Mutations in a nanobody modelled against Xanthomonas glucokinase

Target, Xanthomonas glucokinase (possibly a single domain): MTAPSKPVLVADIGGTNARFALADVDASVPLLDDTSREFAVVDFGSLGEAARYYLDQIGVQATQGVFAVAGRVDGDEARITNHPWVISRSRTASMLGFSSLHLINDFAAQAMAISLLRPQST

Starting nanobody, numbered sequentially like the target: QVQLQESGGGLVQAGGSLRLSCAASGNISSIRGYGWYRQAPGKEREFVAGIRGGSTEYADSVKGRFTISRDNAKNTVYLQMNSLKPEDTAVYYCAALRPFYFFGYWGQGTQVTVSS

Computed backbone of the complex, before any changes:
């Protein structure tokens, strides 16, 4: 199996659960399904703590992330109704040592996946 | 695998209405929501309307004119488009959102043309 060139950390952040996986943007099927893990939000103090725990468990280094949030994203912050985390893009990127982190609305993420993650066809 | 089939597109005069349908089939149990997107010539594909659980979202340009709905028994999502304008002319795509939302499913698109 060909090793991924630069894995991207992807996440779906909902009200009670956060799901993480790795994507290889060079693969014909970018999502690496066997890397998918789901965590209860209440088990962690922040998004950054959950993401670091995930990366440590999976044993992969990543410097880029694209996180979909089921809620509103206003500049640096994201809001999900009845969600315990204070979600900040910049704080999360700093905690993880990421050179790039995007927080985006879940419907917007679907649109961006066509332009960012889909190889050559629509 | 999930298949999405759009229908209901066509030519309509400004001020008119159309109803698009999107029938979903295949392994649909993991789908968390559905959306409608559109792409006009020379433009990027843009979000139009979405539905997940009991909530809906709309792009500002269509609020008050378009309504998304679903029929769970038929696994079908609808887009009711009223007060159509020439700038609504585009290929309209149905999408199914699954975890992870970056890797959902797309239909093949249906053309909507609004003449003045």

All structures and binding outcomes were computed, and none was checked by experiment.

Design 1. The binder received p.Glu57Ser/p.Phe100Gln. Glu57 in CDR2 lay against target Phe107, near the like-charged Asp106, while Phe100 in CDR3 rested on target strand residues Val10 to Asp12 and Arg19 to Ala21, and on Leu31. Predicted binding was greatly reduced, and the starting sequence remained the baseline. The binder could not be placed reliably. Losing the broad aromatic contact was a plausible cause, although the mutations were not separated.

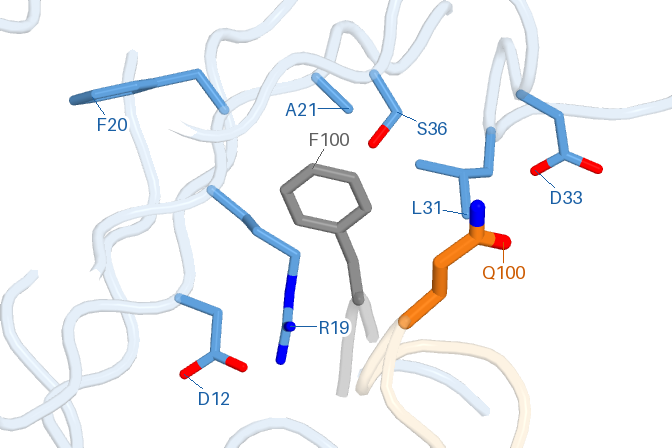
p.Phe100Gln near target Asp12, Arg19, Phe20, Ala21 and Leu31, with the old side chain gray, the new one orange and target residues blue. The close-ups each come from a single predicted structure, whose polar contacts are dashed; the description keeps to bonds found in a majority of the models.

Design 2. The mutation p.Phe102Ser replaced a CDR3 ring that touched target Val10, Val66, Ala68, Ile104, Ala109, Ala113 and Leu117. Predicted binding was essentially unchanged, and the baseline stood. Ser102 made no lasting contact, and binder Lys63 came near the like-charged target Arg72. The contacts did not explain why so much nonpolar surface was dispensable.

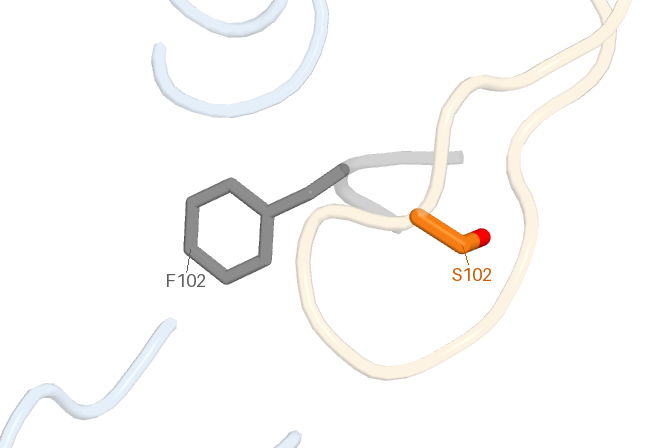
p.Phe102Ser, with the old binder laid onto the new pose and no target residue close enough to draw.

Design 3. In CDR2, p.Gly50Lys added a long, charged side chain where the binder only grazed target Phe107. The design fell far behind in the prediction and was dropped. No dependable pose emerged, perhaps because lysine crowded the site occupied by the target's ring.

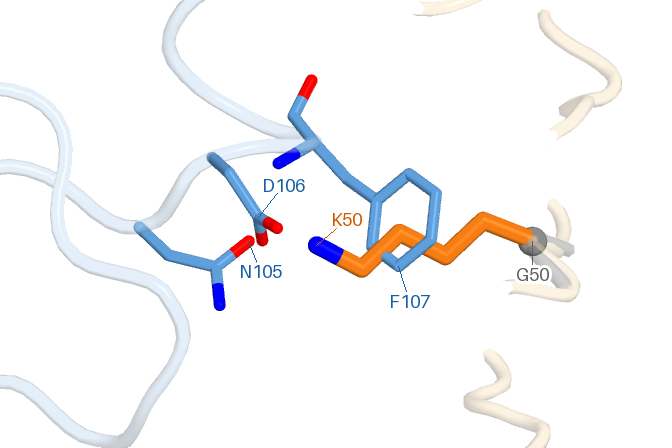
p.Gly50Lys laid onto the earlier design's pose, near target Asn105, Asp106 and Phe107.

Design 4. The pair p.Ile51Val/p.Phe103Val shrank CDR2 Ile51, marginally in contact with target Phe107, and CDR3 Phe103, which met target Leu31 and Leu117. The modelled interface improved, making this the baseline. Val51 stayed peripheral and Val103 retained Leu31. Binder Tyr101 left target Asp12 and Asp106 for Val66, Ala109 and Leu116, while binder Phe102 lost Val66. A smaller residue at 103 may have let the loop settle with Tyr101 in more nonpolar surroundings, but neither mutation was tested alone.

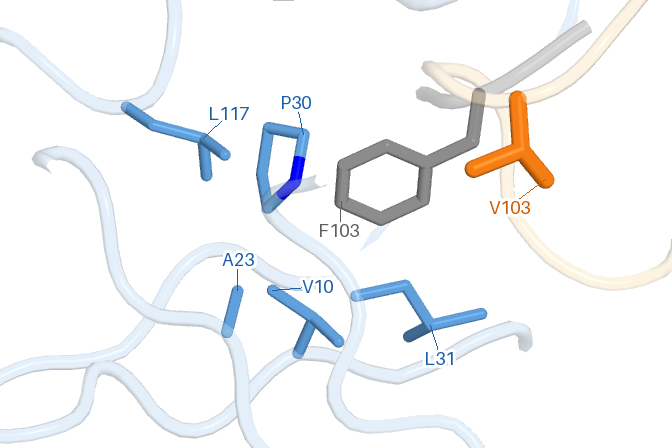
p.Phe103Val with target Val10, Ala23, Pro30, Leu31 and Leu117.

Design 5. Next, p.Val103Leu lengthened the binder side chain touching target Leu31. Predicted binding was stronger, and the mutation was carried forward. Leu103 had the same partner, so no new contact accounted for the gain; its longer reach may have given a closer hydrophobic fit.

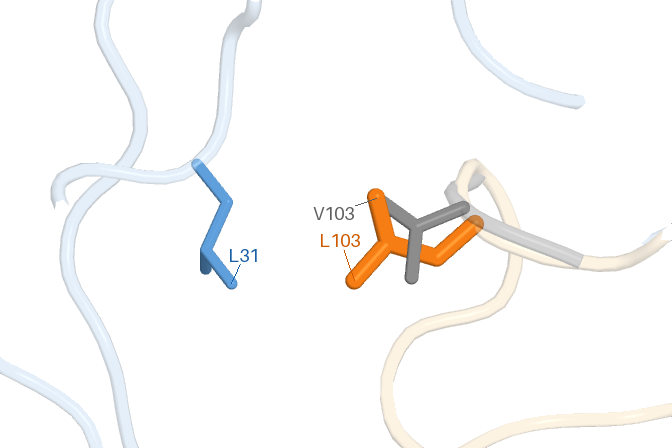
p.Val103Leu beside target Leu31.

Design 6. The mutations were p.Glu57Asp/p.Tyr105His. Binder Glu57 now hydrogen-bonded to target Asn105 as well as lying by Asp106 and Phe107, and CDR3 Tyr105 brushed target Gln110. This design ranked much worse and was discarded. Asp57 kept Phe107 but lost the hydrogen bond, while His105 remained marginal. Binder Tyr101 also lost target Leu116, and Phe100 gained Asp12. Aspartate may have been too short to reach Asn105, though a contribution from histidine could not be excluded.

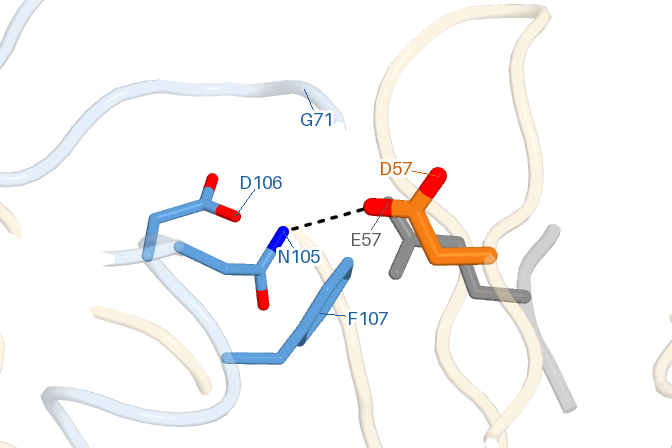
p.Glu57Asp with target Gly71, Asn105, Asp106 and Phe107.

Design 7. Adjacent CDR3 residues were changed by p.Phe102Tyr/p.Leu103Phe. Phe102 had contacted target Val10, Pro30, Leu31, Ala113, Ile114 and Leu117, and Leu103 had contacted Leu31. The modelled interface deteriorated sharply, so neither was kept. Tyr102 shifted toward target Val66 and Ala109, hydrogen-bonding to the backbone of Val66 and Ala68, and Phe103 took over Pro30 and Leu117. Binder Arg32 approached the like-charged target Arg19. Burial of a hydroxyl or renewed bulk at 103 could have outweighed the new bonds.

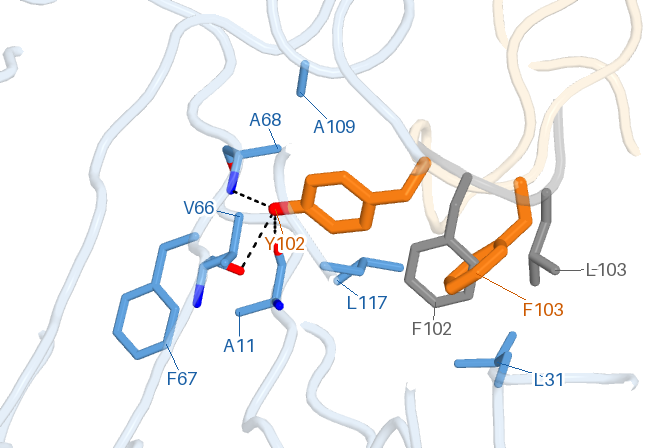
p.Phe102Tyr/p.Leu103Phe among target Leu31, Val66, Ala68, Ala109 and Leu117.

Design 8. With p.Tyr101Leu, an aliphatic side chain replaced the binder ring lying against target Val66, Ala68, Ala109, Ala113 and Leu116. Predicted binding was much weaker, and tyrosine was retained. Leu101 contacted only target Asp106, and binder Phe102 lost Leu31. Leucine apparently lacked the length and flat shape needed to occupy this hydrophobic pocket between strand and helix.

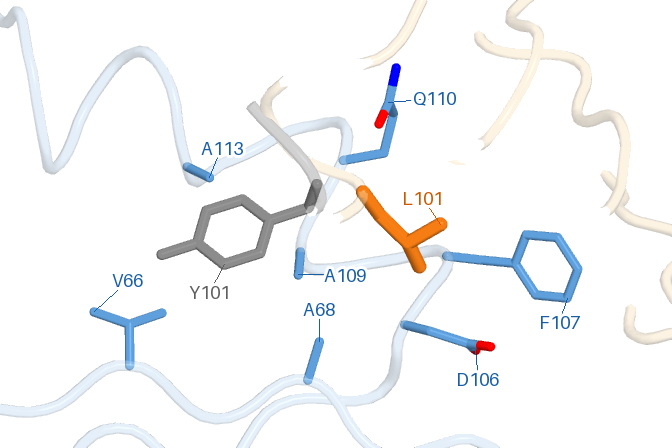
p.Tyr101Leu with target Val66, Ala68, Asp106, Ala109 and Ala113.

Design 9. The mutation p.Pro99Tyr altered a CDR3 residue resting against target Arg19. It ranked about level with the baseline and was not adopted. Tyr99 kept Arg19 and added Asp12, and binder Tyr101 formed a hydrogen bond to the backbone of target Ala113. This charged edge seemed to accommodate a larger ring without rewarding it.

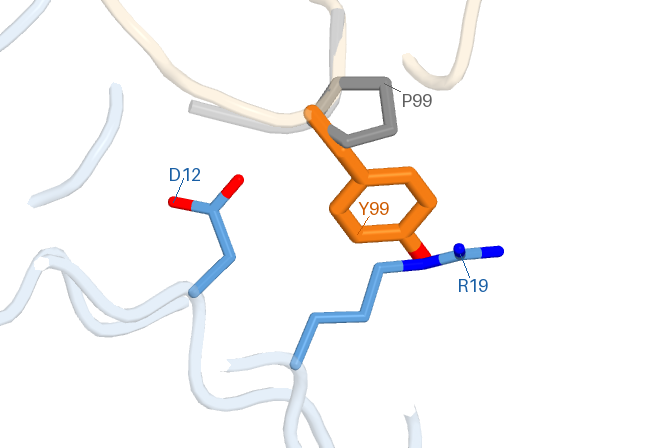
p.Pro99Tyr beside target Asp12 and Arg19.

Design 10. In p.Tyr101Phe, the hydroxyl was removed from the binder ring facing target Val66, Ala68, Ala109, Ala113 and Leu116. The design came out ahead in the prediction and became the baseline. Phe101 kept all those partners and added Leu117, although binder Arg32 moved near target Arg19. Phenylalanine probably preserved the aromatic fit while avoiding the cost of burying a polar group.

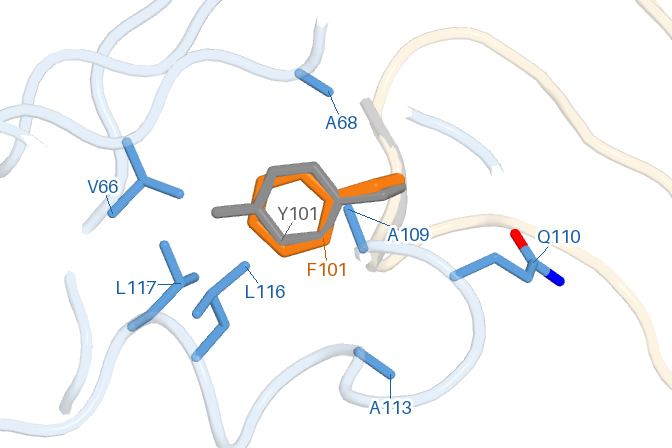
p.Tyr101Phe among target Val66, Ala68, Ala109, Ala113, Leu116 and Leu117.

Design 11. A methyl group was added by p.Gly104Ala, at a CDR3 position that skimmed target Gln110. Predicted binding was reduced, so glycine stayed. Ala104 pressed against Gln110, but binder Ala95 lost that residue and Leu97 lost both it and Asp106. A side chain here may have disturbed the neighbouring fit or restricted a backbone shape that glycine allowed.

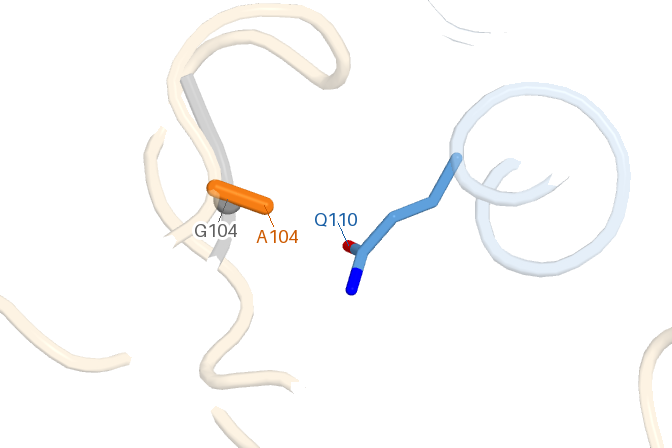
p.Gly104Ala next to target Gln110.

Design 12. The mutation p.Phe101Val shortened the binder residue enclosed by target Val66, Ala68, Ala109, Ala113, Leu116 and Leu117. The design ranked far worse and was set aside. Val101 lay instead by target Asp12 and Asp106, and its backbone, like that of Phe100, hydrogen-bonded to Asp12. Binder Phe102 exchanged target Pro30 and Leu31 for Val66. As with leucine, a smaller aliphatic group seemed unable to hold the pocket.

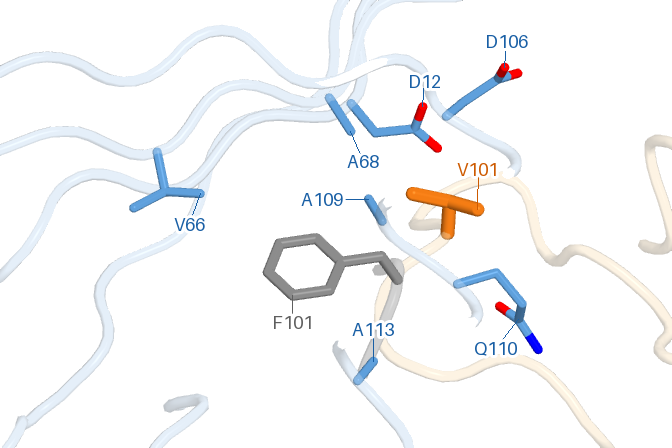
p.Phe101Val with target Asp12, Val66, Ala68, Asp106 and Ala109.

Design 13. At the base of CDR3, p.Leu97Gln put an amide in place of a side chain touching target Asp106, Phe107 and Gln110. Predicted binding changed little, and leucine was kept. Gln97 hydrogen-bonded to Asp106 and still met Phe107, while binder Tyr37 and Ala95 lost Gln110. The polar bond may have offset the lost packing.

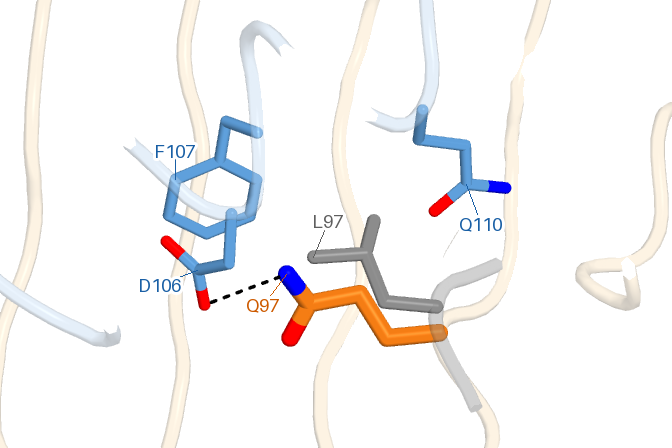
p.Leu97Gln with target Asp106, Phe107 and Gln110.

Design 14. Starting again from binder Leu97, against target Asp106, Phe107 and Gln110, p.Leu97His introduced an imidazole. The prediction placed it neither ahead of nor behind the baseline, which stood. His97 touched Asp106 and hydrogen-bonded to Gln110; binder Tyr37 and Ala95 lost Gln110, and Arg52 lost its packing against Asp106. This partly polar helix face appeared to accept either hydrogen bonding or nonpolar contact.

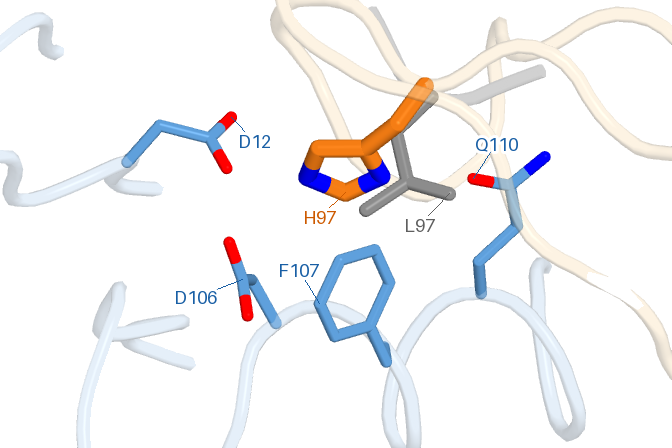
p.Leu97His with target Asp12, Asp106, Phe107 and Gln110.

Design 15. In CDR1, p.Tyr34Arg placed a positive charge at a position only lightly touching target Phe107. Predicted binding was about the same, and the mutation was not retained. Arg34 was equally peripheral, which probably explained the tolerance. Binder Tyr37 and Ala95 again lost target Gln110, suggesting that those contacts mattered little.

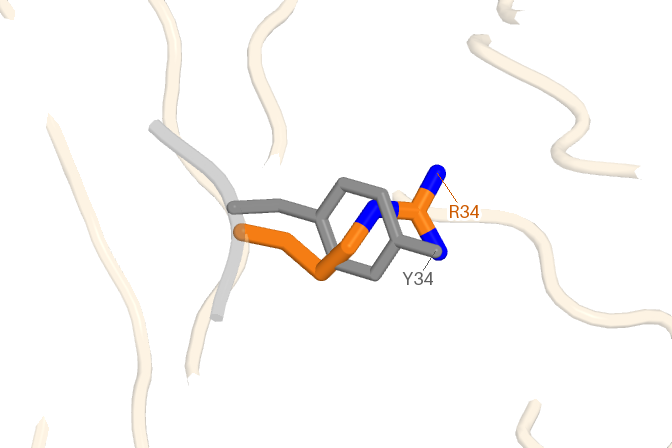
p.Tyr34Arg, with no target residue near enough to be drawn.

Design 16. The pair p.Phe102Asn/p.Tyr105Trp changed binder Phe102, which lay against target Val10, Pro30, Leu31 and Leu117, and binder Tyr105, at the fringe of target Gln110. Predicted binding was far weaker, leaving the baseline in place. Asn102 only grazed target Leu31 and Ile114, and Trp105 had no persistent partner. Lost hydrophobic contact may have contributed, but serine had been tolerated at 102 in the starting sequence, so the rearranged loop or the tryptophan could have made the difference.

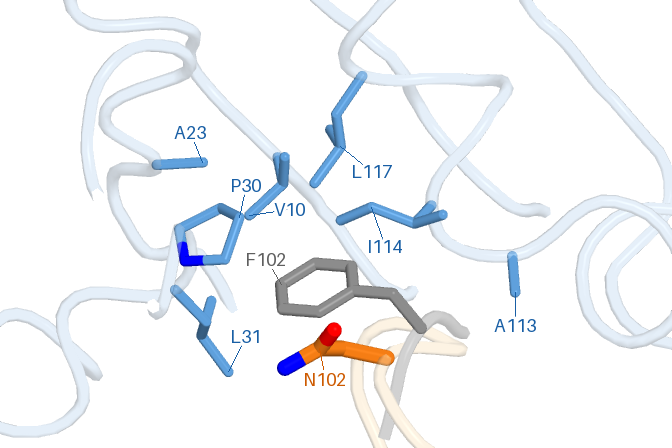
p.Phe102Asn with target Val10, Pro30, Leu31, Ile114 and Leu117.

Design 17. The mutations p.Val51Ile/p.Gly104Gln restored the binder's isoleucine near target Phe107 and enlarged the glycine near target Gln110; both contacts had been slight. The design came out behind in the prediction and was not kept. Ile51 stayed marginal, whereas Gln104 met and hydrogen-bonded to Gln110. Binder Arg32 left target Arg19 for a salt bridge with Asp106, while Arg52 lost packing against Asp106 and Ala95 lost Gln110. The result was consistent with a preference for glycine at 104, although the reversion was not isolated.

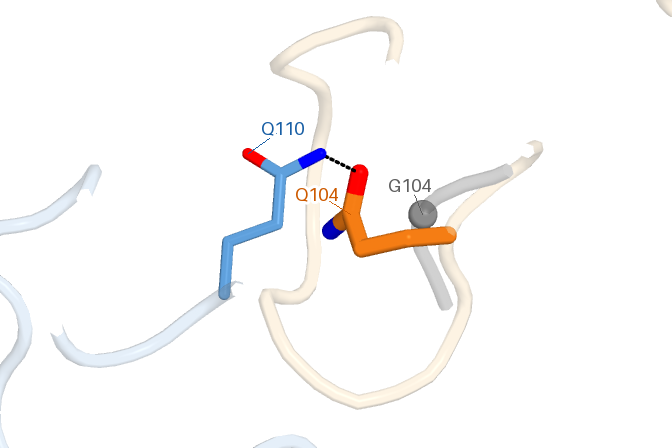
p.Gly104Gln next to target Gln110.

Design 10 was the best overall. It carried p.Ile51Val/p.Tyr101Phe/p.Phe103Leu relative to the starting nanobody and ranked far better, with a confidently predicted interface.

Final sequence: QVQLQESGGGLVQAGGSLRLSCAASGNISSIRGYGWYRQAPGKEREFVAGVRGGSTEYADSVKGRFTISRDNAKNTVYLQMNSLKPEDTAVYYCAALRPFFFLGYWGQGTQVTVSS

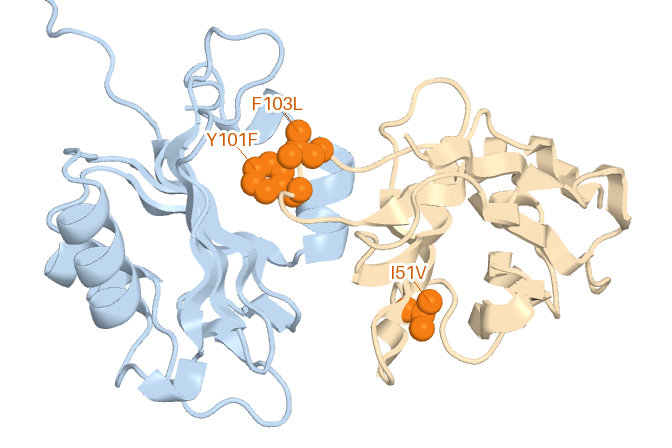
The final complex, with the target pale blue, the binder pale orange and side chains differing from the start as orange spheres.

The predictions favored a hydrophobic CDR3 against this target. The clearest preference was for phenylalanine at binder position 101, in the pocket formed by target Val66, Ala68, Ala109, Ala113, Leu116 and Leu117. Tyrosine did less well there, and leucine and valine far less well. Leucine was preferred to valine at 103, against target Leu31, and glycine was favored at 104. Binder Phe100 covered the target strands around Val10 and Phe20, and Phe102 met Val10, Pro30, Leu31 and Leu117, but evidence for keeping these rings came only from paired mutations.

The other part of the modelled interface centred on target Phe107, surrounded by binder Tyr37, Phe47, Arg52, Glu57 and Leu97, with binder Trp106 against target Gln110 and Ala111. Binder Arg52 and Arg32 formed salt bridges with target Asp106 and Asp12, respectively, though neither arginine was varied. Binder Glu57 hydrogen-bonded to target Asn105, and both pairs that replaced it fared poorly. Positions 34, 97 and 99 tolerated the replacements tried, without gain. The predictions argued against lysine at 50, side chains at 104, smaller aliphatic residues at 101, and trading the hydrophobic fit of the CDR3 tip for extra hydrogen bonds.